Side-chain swaps in a nanobody modelled against ALG13

The target was the UDP-N-acetylglucosamine transferase subunit ALG13 from Microbotryomycetes, or possibly one domain of it.

Target sequence: MPSTCVLTVGSTRFDPLVASFLDPTSLSSLSSLGIQHVLAQVGNSSLPEGWKEGTRMTEQGLQVEVVRFLGDLEERVGRADLVVSHAGAGSILSFLRPLNSSSPSSSAERTRRQLVLIPNSTLMDSHQSDLADEMEKKGWAVVCRRPEDLPATLKQLASRAEQQGEMPAPDYPELYKGRMQRIIDETLGYV

Starting nanobody, numbered sequentially along the chain: DVQLVESGGGLVQPGGSLRLSCAYSGSTYPVYVVDWYRQAPGKERELVAGIVLARFTGADSTNYADSVKGRFTISRDSAKNTVYLQMNSLKPEDTAVYYCNAQTWIGPKKYEYWGQGTQVTVSS

In silico complex, binder last:
């Protein structure tokens, strides 16, 4: 029954996102969303004061595991109920891939998954902004343009979840592995 | 409710070893933290060692009281829902009743459960 959240920044450094995600306000919102287990995959990012790699229980009642890199990250992203991500193509693909369910009852039972994207605005990686725009346009993700706005974004999501009695989530299309790669390639202009 | 059964206590000579076990069961909610406490006659109960049971990687986080660091090791067997306290180089000062404490959460609310305790006596 416990819901899970994965933060991922892939192989990048994204200090502001990590700091905002681990902020007590963000963690309170995750708790309100029914999240109990958090995997924070932080790459090369600096950790906020008081945080280190490893597993802890927080004041909000969350188990938070902080890791820099993880060999099965793709699987963890694909299984999580909430993913907060730097808008990398791999993370988006990993989140969307399990939605190709062959079982209707399995699809209905695990359905309420949400993706929150925070593109890194350093501009050396404009693909993240393009992917975030397309995901937002399709209604497949909530986009948070500035990492410092993440606590407010999660609070709004928690308020919507309270009103609905469940995690807000879009209707995702049925997707093949190859179809997902094609959608990403077309979004990025690779044809 | 979580039920805890400690075992492995007994009488041992100074310098000897014991392994305590804490088997936990009966909870609808996962056990997230297991701590070992001890209480010697006439003293307050004190934390000896703790383990946070990682859900993603199995890389648990452990902590130890300074008085036992390097001599005691806390570990678990998740297949058996059991946490162990390996106690090496035992000293008479380690004589106490050892208690297992398990912690679970329902949302932000913490719930704690205690075992009945197991006696460890270090004496020649």
């Amino acid at each position: 029954m416990p819901s899970t959240c994965v933060l991922t920044v892939g192989s990048t450094r994204f200090d502001p996102l990590v700091a905002s995600f681990l902020d007590p306000t963000s963690l309170s919102s995750l708790s309100s969303l029914g999240i109990q287990h958090v995997l924070a995959q932080v790459g090369n990012s600096s950790l906020p004061e008081g945080w280190k790699e490893g597993t802890r229980m927080t004041e909000q009642g969350l188990q938070v595991e902080v890791v820099r890199f993880l060999g099965d990250l793709e699987e963890r992203v694909g299984r999580a109920d909430l993913v907060v991500s730097h808008a990398g193509a791999g993370s988006i693909l990993s989140f969307l891939r399990p939605l190709n369910s062959s079982s209707p009852s399995s699809s209905a039972e695990r359905t309420r998954r949400q993706l929150v994207l925070i593109p890194n605005s350093t501009l050396m990686d404009s693909h993240q902004s393009d992917l975030a725009d397309e995901m937002e346009k399709k209604g497949w993700a909530v986009v948070c343009r500035r990492p410092e706005d993440l606590p407010a974004t999660l609070k709004q999501l928690a308020s919507r979840a309270e009103q609905q009695g469940e995690m807000p989530a879009p209707d995702y299309p049925e997707l093949y592995k190859g179809r997902m790669q094609r959608i990403i390639d077309e979004t990025l202009g690779y044809v | 409710d979580v039920q805890l059964v400690e075992s492995g206590g007994g009488l041992v000579q100074p310098g000897g070893s014991l392994r305590l076990s804490c088997a936990y069961s009966g909870s609808t909610y996962p056990v997230y933290v297991v701590d070992w406490y001890r209480q010697a006659p006439g003293k307050e109960r004190e934390l000896v060692a703790g383990i946070v049971l990682a859900r993603f990687t199995g890389a648990d986080s452990t902590n130890y009281a300074d008085s036992v660091k390097g001599r005691f090791t806390i570990s678990r067997d998740s297949a058996k829902n059991t946490v162990y306290l390996q106690m090496n180089s035992l000293k008479p000062e380690d004589t106490a009743v050892y208690y297992c404490n398990a912690q679970t959460w329902i949302g932000p609310k913490k719930y704690e459960y205690w075992g009945q305790g197991t006696q460890v006596t270090v004496s020649s």

All structures and binding outcomes described here were predicted by computation, and none was measured in an assay.

The first mutant carried T57→Q in CDR2, where the threonine had rested against target E65 and hydrogen-bonded to it. Relative to the starting design, the swap was predicted to be highly detrimental to binding. No reliable pose emerged. Glutamine can also donate hydrogen bonds, but its longer side chain may have been unable to reproduce the short link from threonine to the glutamate.

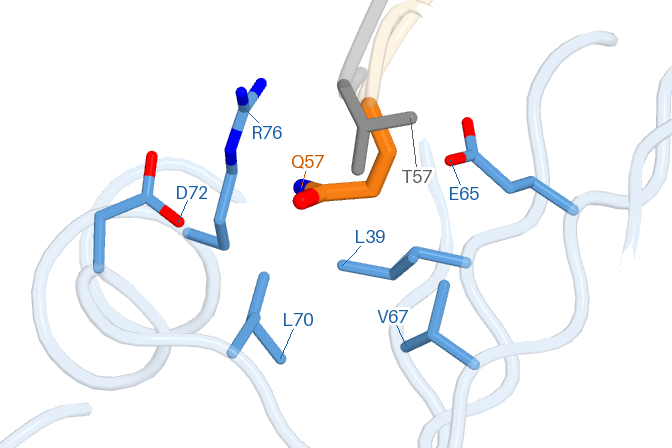
T57→Q near target L39, E65 and R76, with the old side chain in gray, the new one in orange and target residues in blue. The close-ups each come from a single predicted structure, whose polar contacts are dashed; the discussion ignores those that don't recur across predictions.

A54→V altered a CDR2 alanine that lay against T55, on a strand of the target. The predicted result was a far worse binder than the starting design. The mutant could not be placed with confidence, possibly because there was no room for two additional methyl groups.

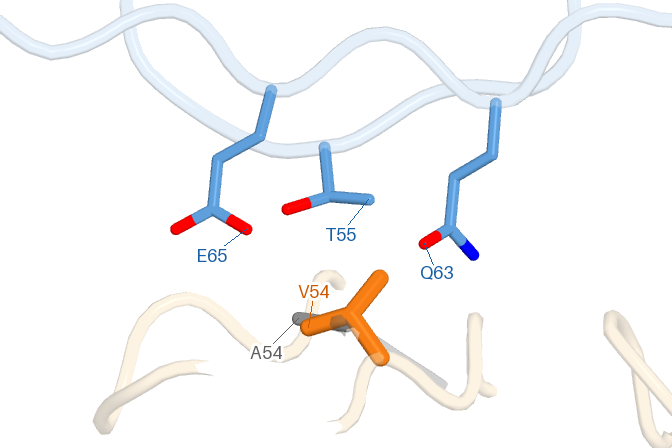
A54→V laid onto the starting design's pose, with target T55, Q63 and E65.

A54→Q put a longer, polar side chain in place of the same alanine beside target T55. Carrying it, the binder was expected to attach much less firmly than the starting design. Again the pose was uncertain. Since valine and glutamine differ in polarity, their added size was the likelier shared cause.

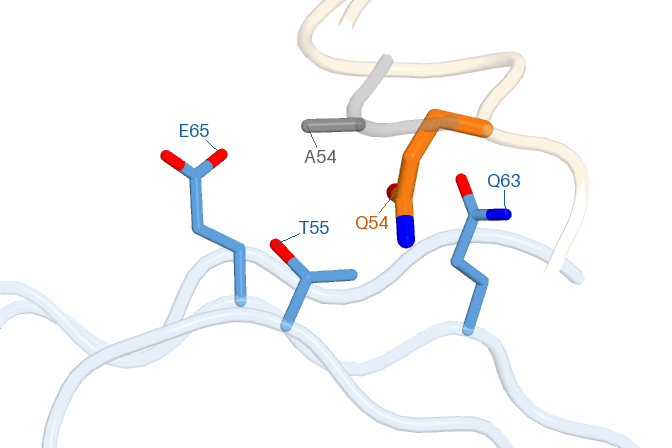
A54→Q with target T55, Q63 and E65.

R55→F replaced a CDR2 arginine that packed against target H37 and made a backbone hydrogen bond to Q63. The swap was predicted to benefit binding relative to the starting design, and this mutant became the current lead. The phenylalanine kept both contacts, reached target T4 and added a backbone bond to E65, while binder W105 gained a backbone bond to target Q36. An uncharged, hydrophobic side chain probably suited the surface around H37 better than a charged one.

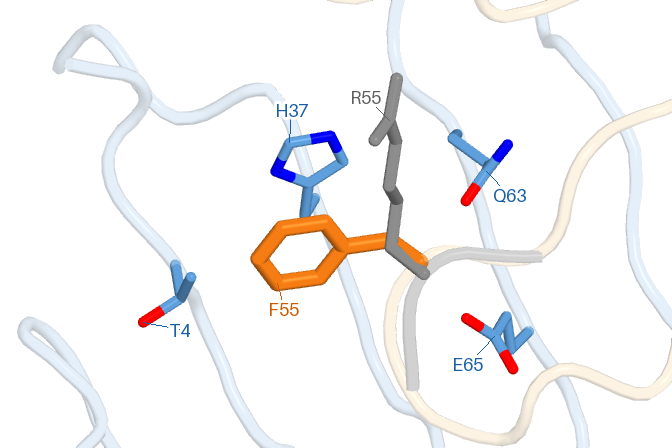
R55→F with target T4, H37, Q63 and E65.

F55→P exchanged that phenylalanine, with its packing on target T4 and H37 and its backbone bonds to Q63 and E65, for proline. The modelled outcome was a far worse binder than the current lead. Proline lay against H37 and Q63 but made neither backbone bond, and the bonds from binder S61 to target T55 and from binder W105 to target Q36 also disappeared. Proline has no amide hydrogen and restricts the main chain, so it probably disrupted the pairing of CDR2 with the target strand.

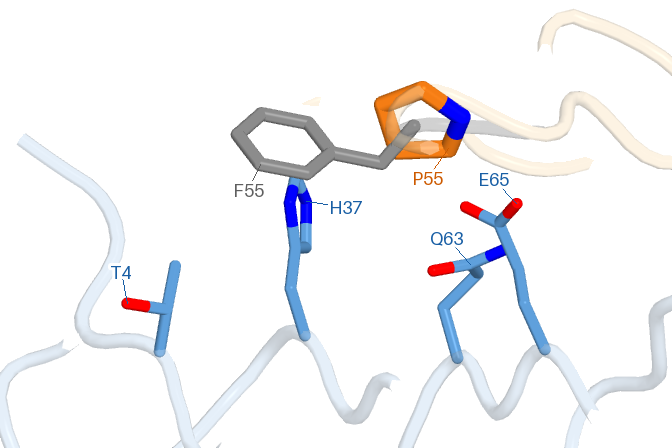
F55→P with target T4, H37, Q63 and E65.

G107→F added an aromatic ring in CDR3, where the glycine had only grazed target S31, Q36, Q60 and G61. With this swap, the binder was predicted to hold the target much less firmly than the current lead did. The ring packed only against S31. That contact did not explain the decline, although the loop may have needed glycine's small size or backbone freedom.

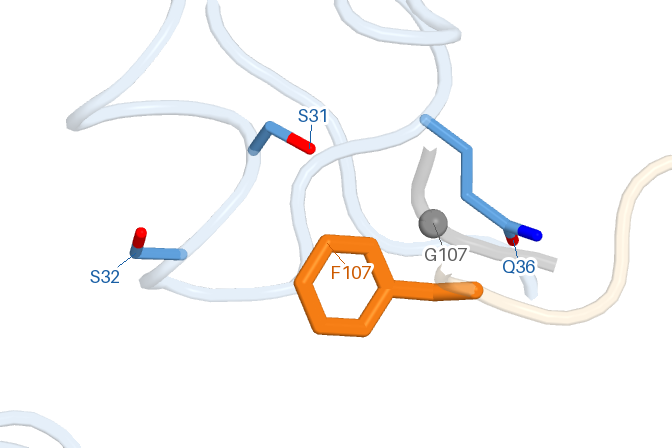
G107→F with target S31, S32 and Q36.

A54→K introduced a long, positively charged side chain at the CDR2 alanine, which in the current lead touched target T55 and E65. The swap was predicted to be strongly detrimental by comparison. Lysine retained the T55 contact but formed no salt bridge with E65. In CDR1, P30 moved from target P2 to Q36 and H37, and Y32 gained a bond to the Q36 backbone, while binder S61 and W105 lost their hydrogen bonds. These scattered changes suggested that the binder had shifted to accommodate an oversized residue.

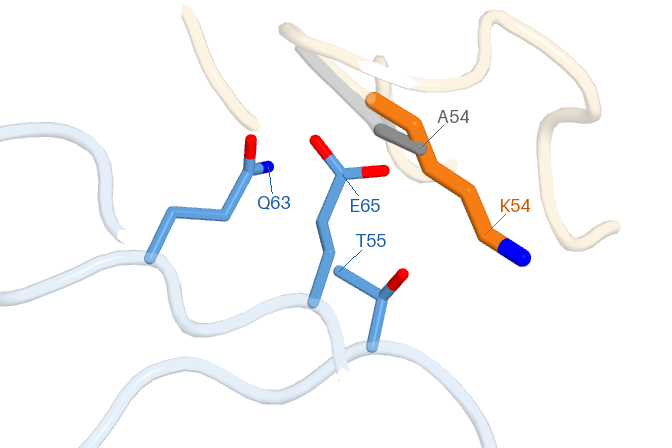
A54→K with target T55, Q63 and E65.

F55→M substituted a flexible hydrophobic chain for the CDR2 ring that packed on target T4 and H37. The prediction was a roughly neutral change, and the current lead was retained. Methionine packed against H37 and Q63 and kept the backbone bond to Q63, though it lacked the T4 contact and the bond to E65. Apparently neither of these was essential, nor was an aromatic ring, provided that the residue was hydrophobic and could still bond to Q63.

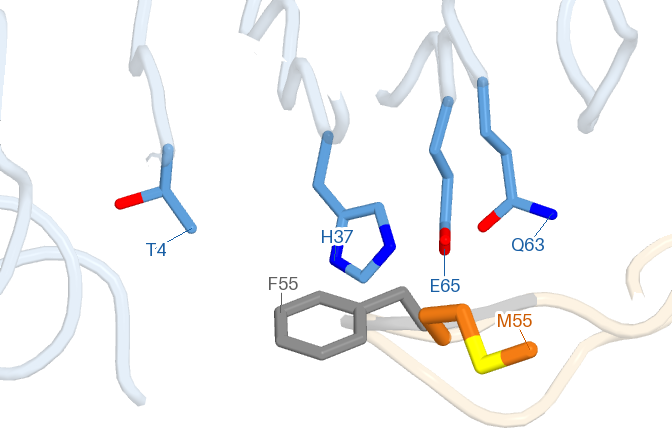
F55→M with target T4, H37, Q63 and E65.

G107→Y placed a ring bearing a hydroxyl at the CDR3 glycine that skirted target S31, Q36, Q60 and G61. Carrying it, the binder was expected to attach far more weakly than the current lead. Tyrosine packed on target S31 and S32, and binder Y32 and V52 gained contacts with target Q36 and Q63, respectively. However, binder P30 lost touch with target P2, as did binder W105 with target M57. As with phenylalanine, a bulky residue seemed to fit poorly at this point in the loop.

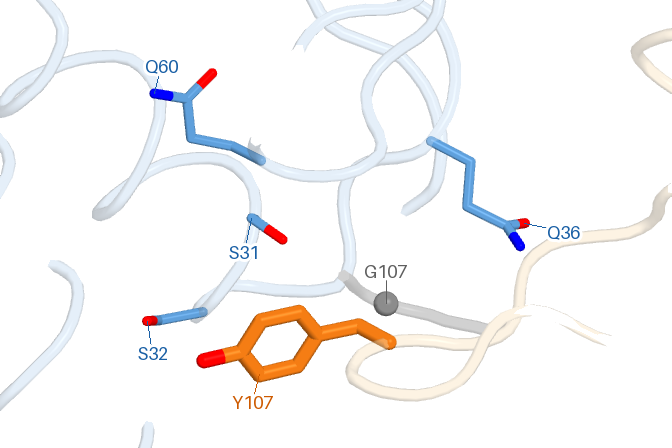
G107→Y with target S31, S32, Q36 and Q60.

F56→L changed a CDR2 phenylalanine that packed against target T4, H37, V38, L39, E65 and R76 and made backbone bonds to the last two. The swap was predicted to benefit binding relative to the current lead, and the mutant, now carrying R55→F + F56→L, took its place. Leucine kept both bonds and all the packing except that on R76, a helix residue. Elsewhere, binder P30 and F55 lost their contacts with target P2 and T4, and binder W105 lost its bond to target Q36. The contacts alone therefore did not explain the gain, but a smaller hydrophobic side chain may have settled more easily against the target strands.

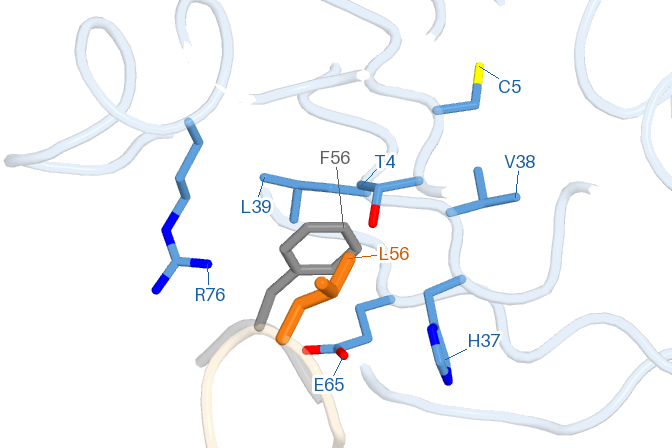
F56→L with target T4, H37, V38, L39, E65 and R76.

T57→W replaced the CDR2 threonine, which in the current lead engaged target E65 through packing and through both side-chain and backbone hydrogen bonds. The computed result was a far worse binder. Tryptophan lay against target H37, L39 and R76 and made none of the E65 contacts. Binder Y32 also lost its packing on target Q63, and binder V52 and A54 lost theirs on target T55. The indole probably both cost the E65 bonds and displaced the loop.

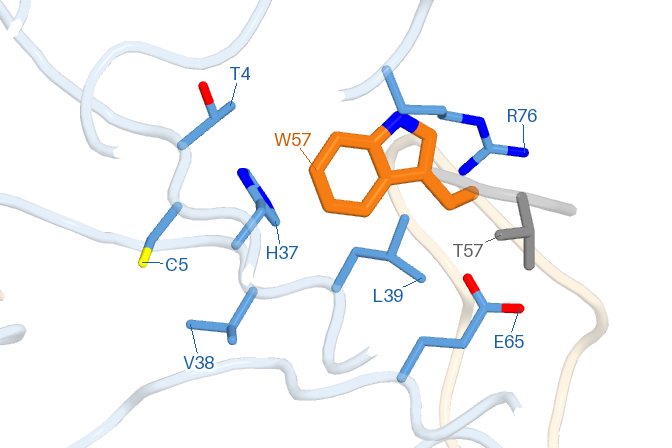
T57→W with target H37, L39, E65 and R76.

T57→A removed the hydroxyl with which the same threonine bonded to target E65. With alanine there, the binder was predicted to attach much less firmly than the current lead. The backbone bond to E65 survived, alanine touched target L70 and R76, and binder G58 gained its own backbone bond to E65. Because a small residue also fared badly, crowding could not account for every loss at this position, and the missing side-chain bond was the likely common factor.

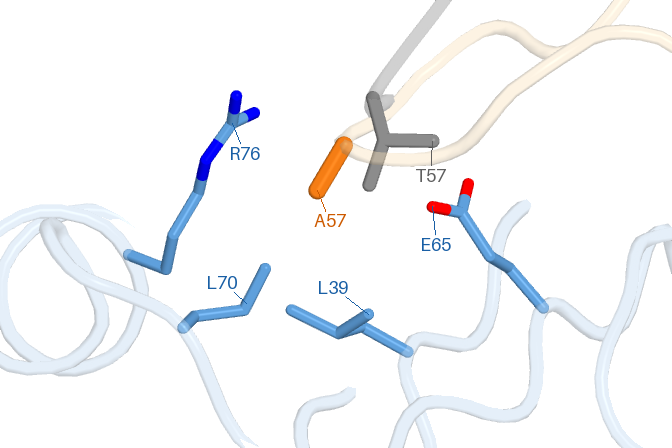
T57→A with target L39, E65, L70 and R76.

L53→D put a negative charge on a CDR2 residue whose only contact was a backbone bond to target Q63. The swap was predicted to be detrimental relative to the current lead. Aspartate kept that bond, but binder A59 lost its backbone bond to target T55. The effect was presumably indirect, with leucine helping to hold the shape of CDR2.

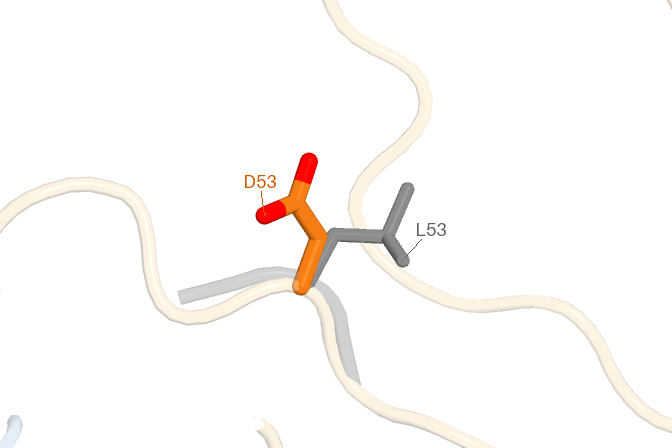
L53→D, with no target residue close enough to be drawn.

F55→P was then made in the L56 background, where the phenylalanine packed on target H37 and made backbone bonds to Q63 and E65. The prediction was a far worse binder than the current lead. Proline touched H37 and Q63 but lost both bonds. Binder V52 gained a contact with target R56, while binder L56 lost one with target V38. The same pattern in two backgrounds supported the inference that this position needed a backbone able to pair with the target.

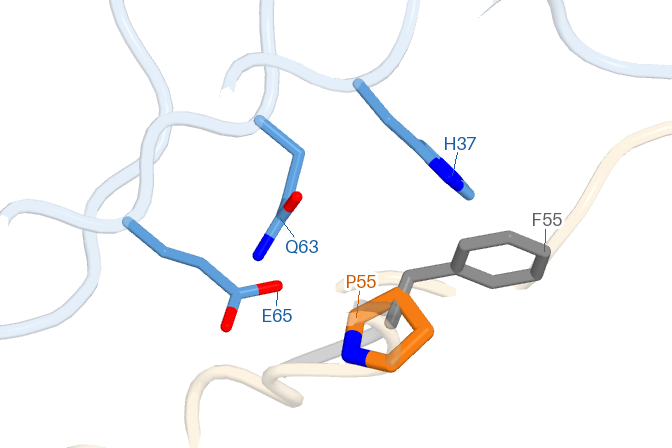
F55→P with target H37, Q63 and E65.

L56→S put a small polar residue in place of the CDR2 leucine that packed on target T4, H37, V38, L39 and E65. Carrying it, the binder was expected to grip the target far less firmly than the current lead. Serine kept the backbone bonds to E65 and R76 and added side-chain bonds to both, but all the packing was gone. The new hydrogen bonds apparently could not compensate for leaving this patch without a hydrophobic partner.

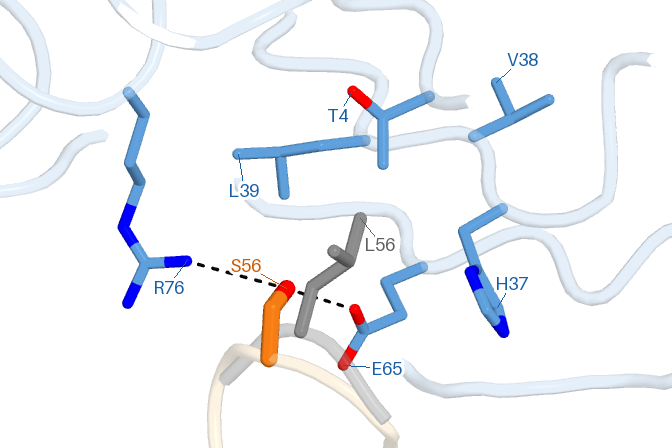
L56→S with target T4, H37, V38, L39, E65 and R76.

T57→L exchanged the CDR2 threonine bonded to target E65 for a larger aliphatic residue. Relative to the current lead, the swap was predicted to harm binding. Leucine kept the backbone bond and packed widely, on target L39, E65, V67, L70 and R76, but could make no side-chain hydrogen bond. The packing may have offset part of that loss, since the decline was milder than with glutamine, tryptophan or alanine.

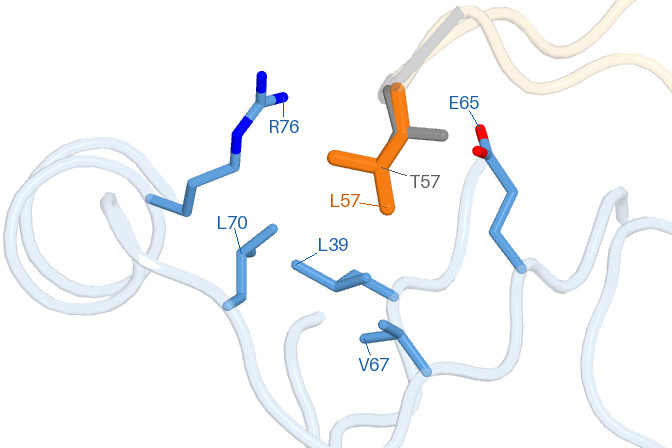
T57→L with target L39, E65, V67, L70 and R76.

L53→N introduced a neutral amide at the CDR2 leucine that met target Q63 through its backbone alone. The modelled outcome was a worse binder than the current lead. As with aspartate, the Q63 bond persisted and the bond from binder A59 to target T55 was lost. This pointed to the removal of leucine's hydrophobic bulk, rather than to charge, as the cause in both mutants.

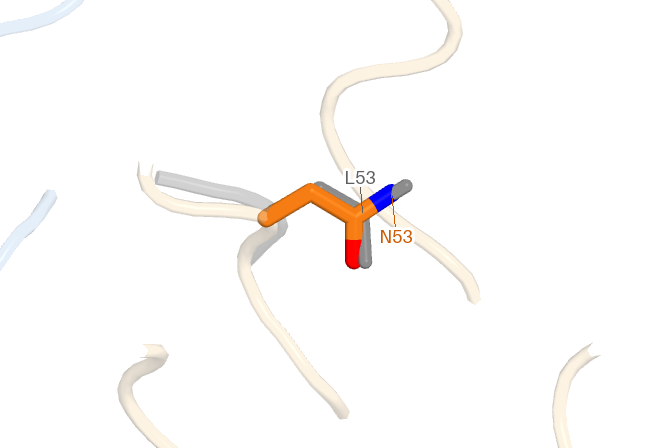
L53→N, with no target residue close enough to be drawn.

G58→K added a positive charge at a CDR2 glycine lying just within reach of target E65. With lysine there, the binder was predicted to attach about as firmly as the current lead, which was retained. The lysine likewise only brushed E65 and formed no salt bridge, so it probably pointed into solvent.

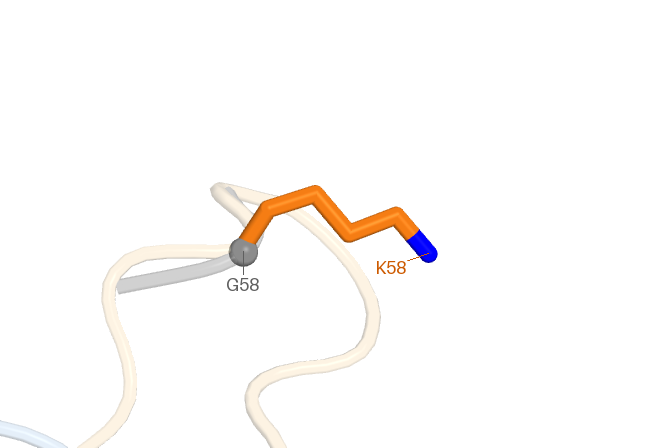
G58→K, with no target residue close enough to be drawn.

The best design overall carried R55→F + F56→L. It was predicted to bind far better than the starting nanobody, and its interface was modelled with confidence.

Final sequence: DVQLVESGGGLVQPGGSLRLSCAYSGSTYPVYVVDWYRQAPGKERELVAGIVLAFLTGADSTNYADSVKGRFTISRDSAKNTVYLQMNSLKPEDTAVYYCNAQTWIGPKKYEYWGQGTQVTVSS

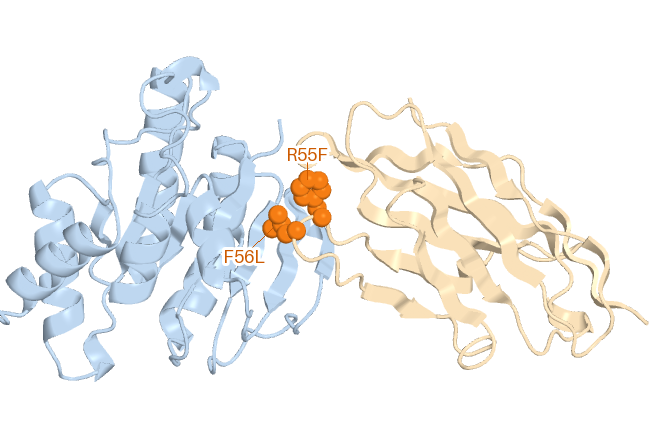
The final complex, with the target in pale blue, the binder in pale orange and the side chains that differ from the start as orange spheres.

Taken together, the predictions favored a binder whose CDR2 ran along the target strand bearing Q63 and E65, secured by backbone hydrogen bonds from residues 53, 55, 56 and 57. Binder position 55 was best served by a hydrophobic residue against target H37, either phenylalanine or methionine. Position 56 needed a hydrophobic side chain against target T4, H37, V38 and L39, with leucine preferred to phenylalanine. Position 57 favored threonine, probably for its hydroxyl bond to E65, position 54 favored the small alanine, and position 53 favored leucine, apparently to support the loop. Binder Y32, V52, A59, S61, W105 and P108 completed the interface but were never varied, and position 58 tolerated lysine without benefit.

The predictions argued against proline or the original arginine at binder position 55, serine at 56, every replacement tried for T57, larger residues at 54, short polar residues at 53 and aromatic rings at 107. Additional contacts did not in themselves improve predicted binding, and the favored swaps were those that refined hydrophobic fit while preserving the CDR2 hydrogen bonds.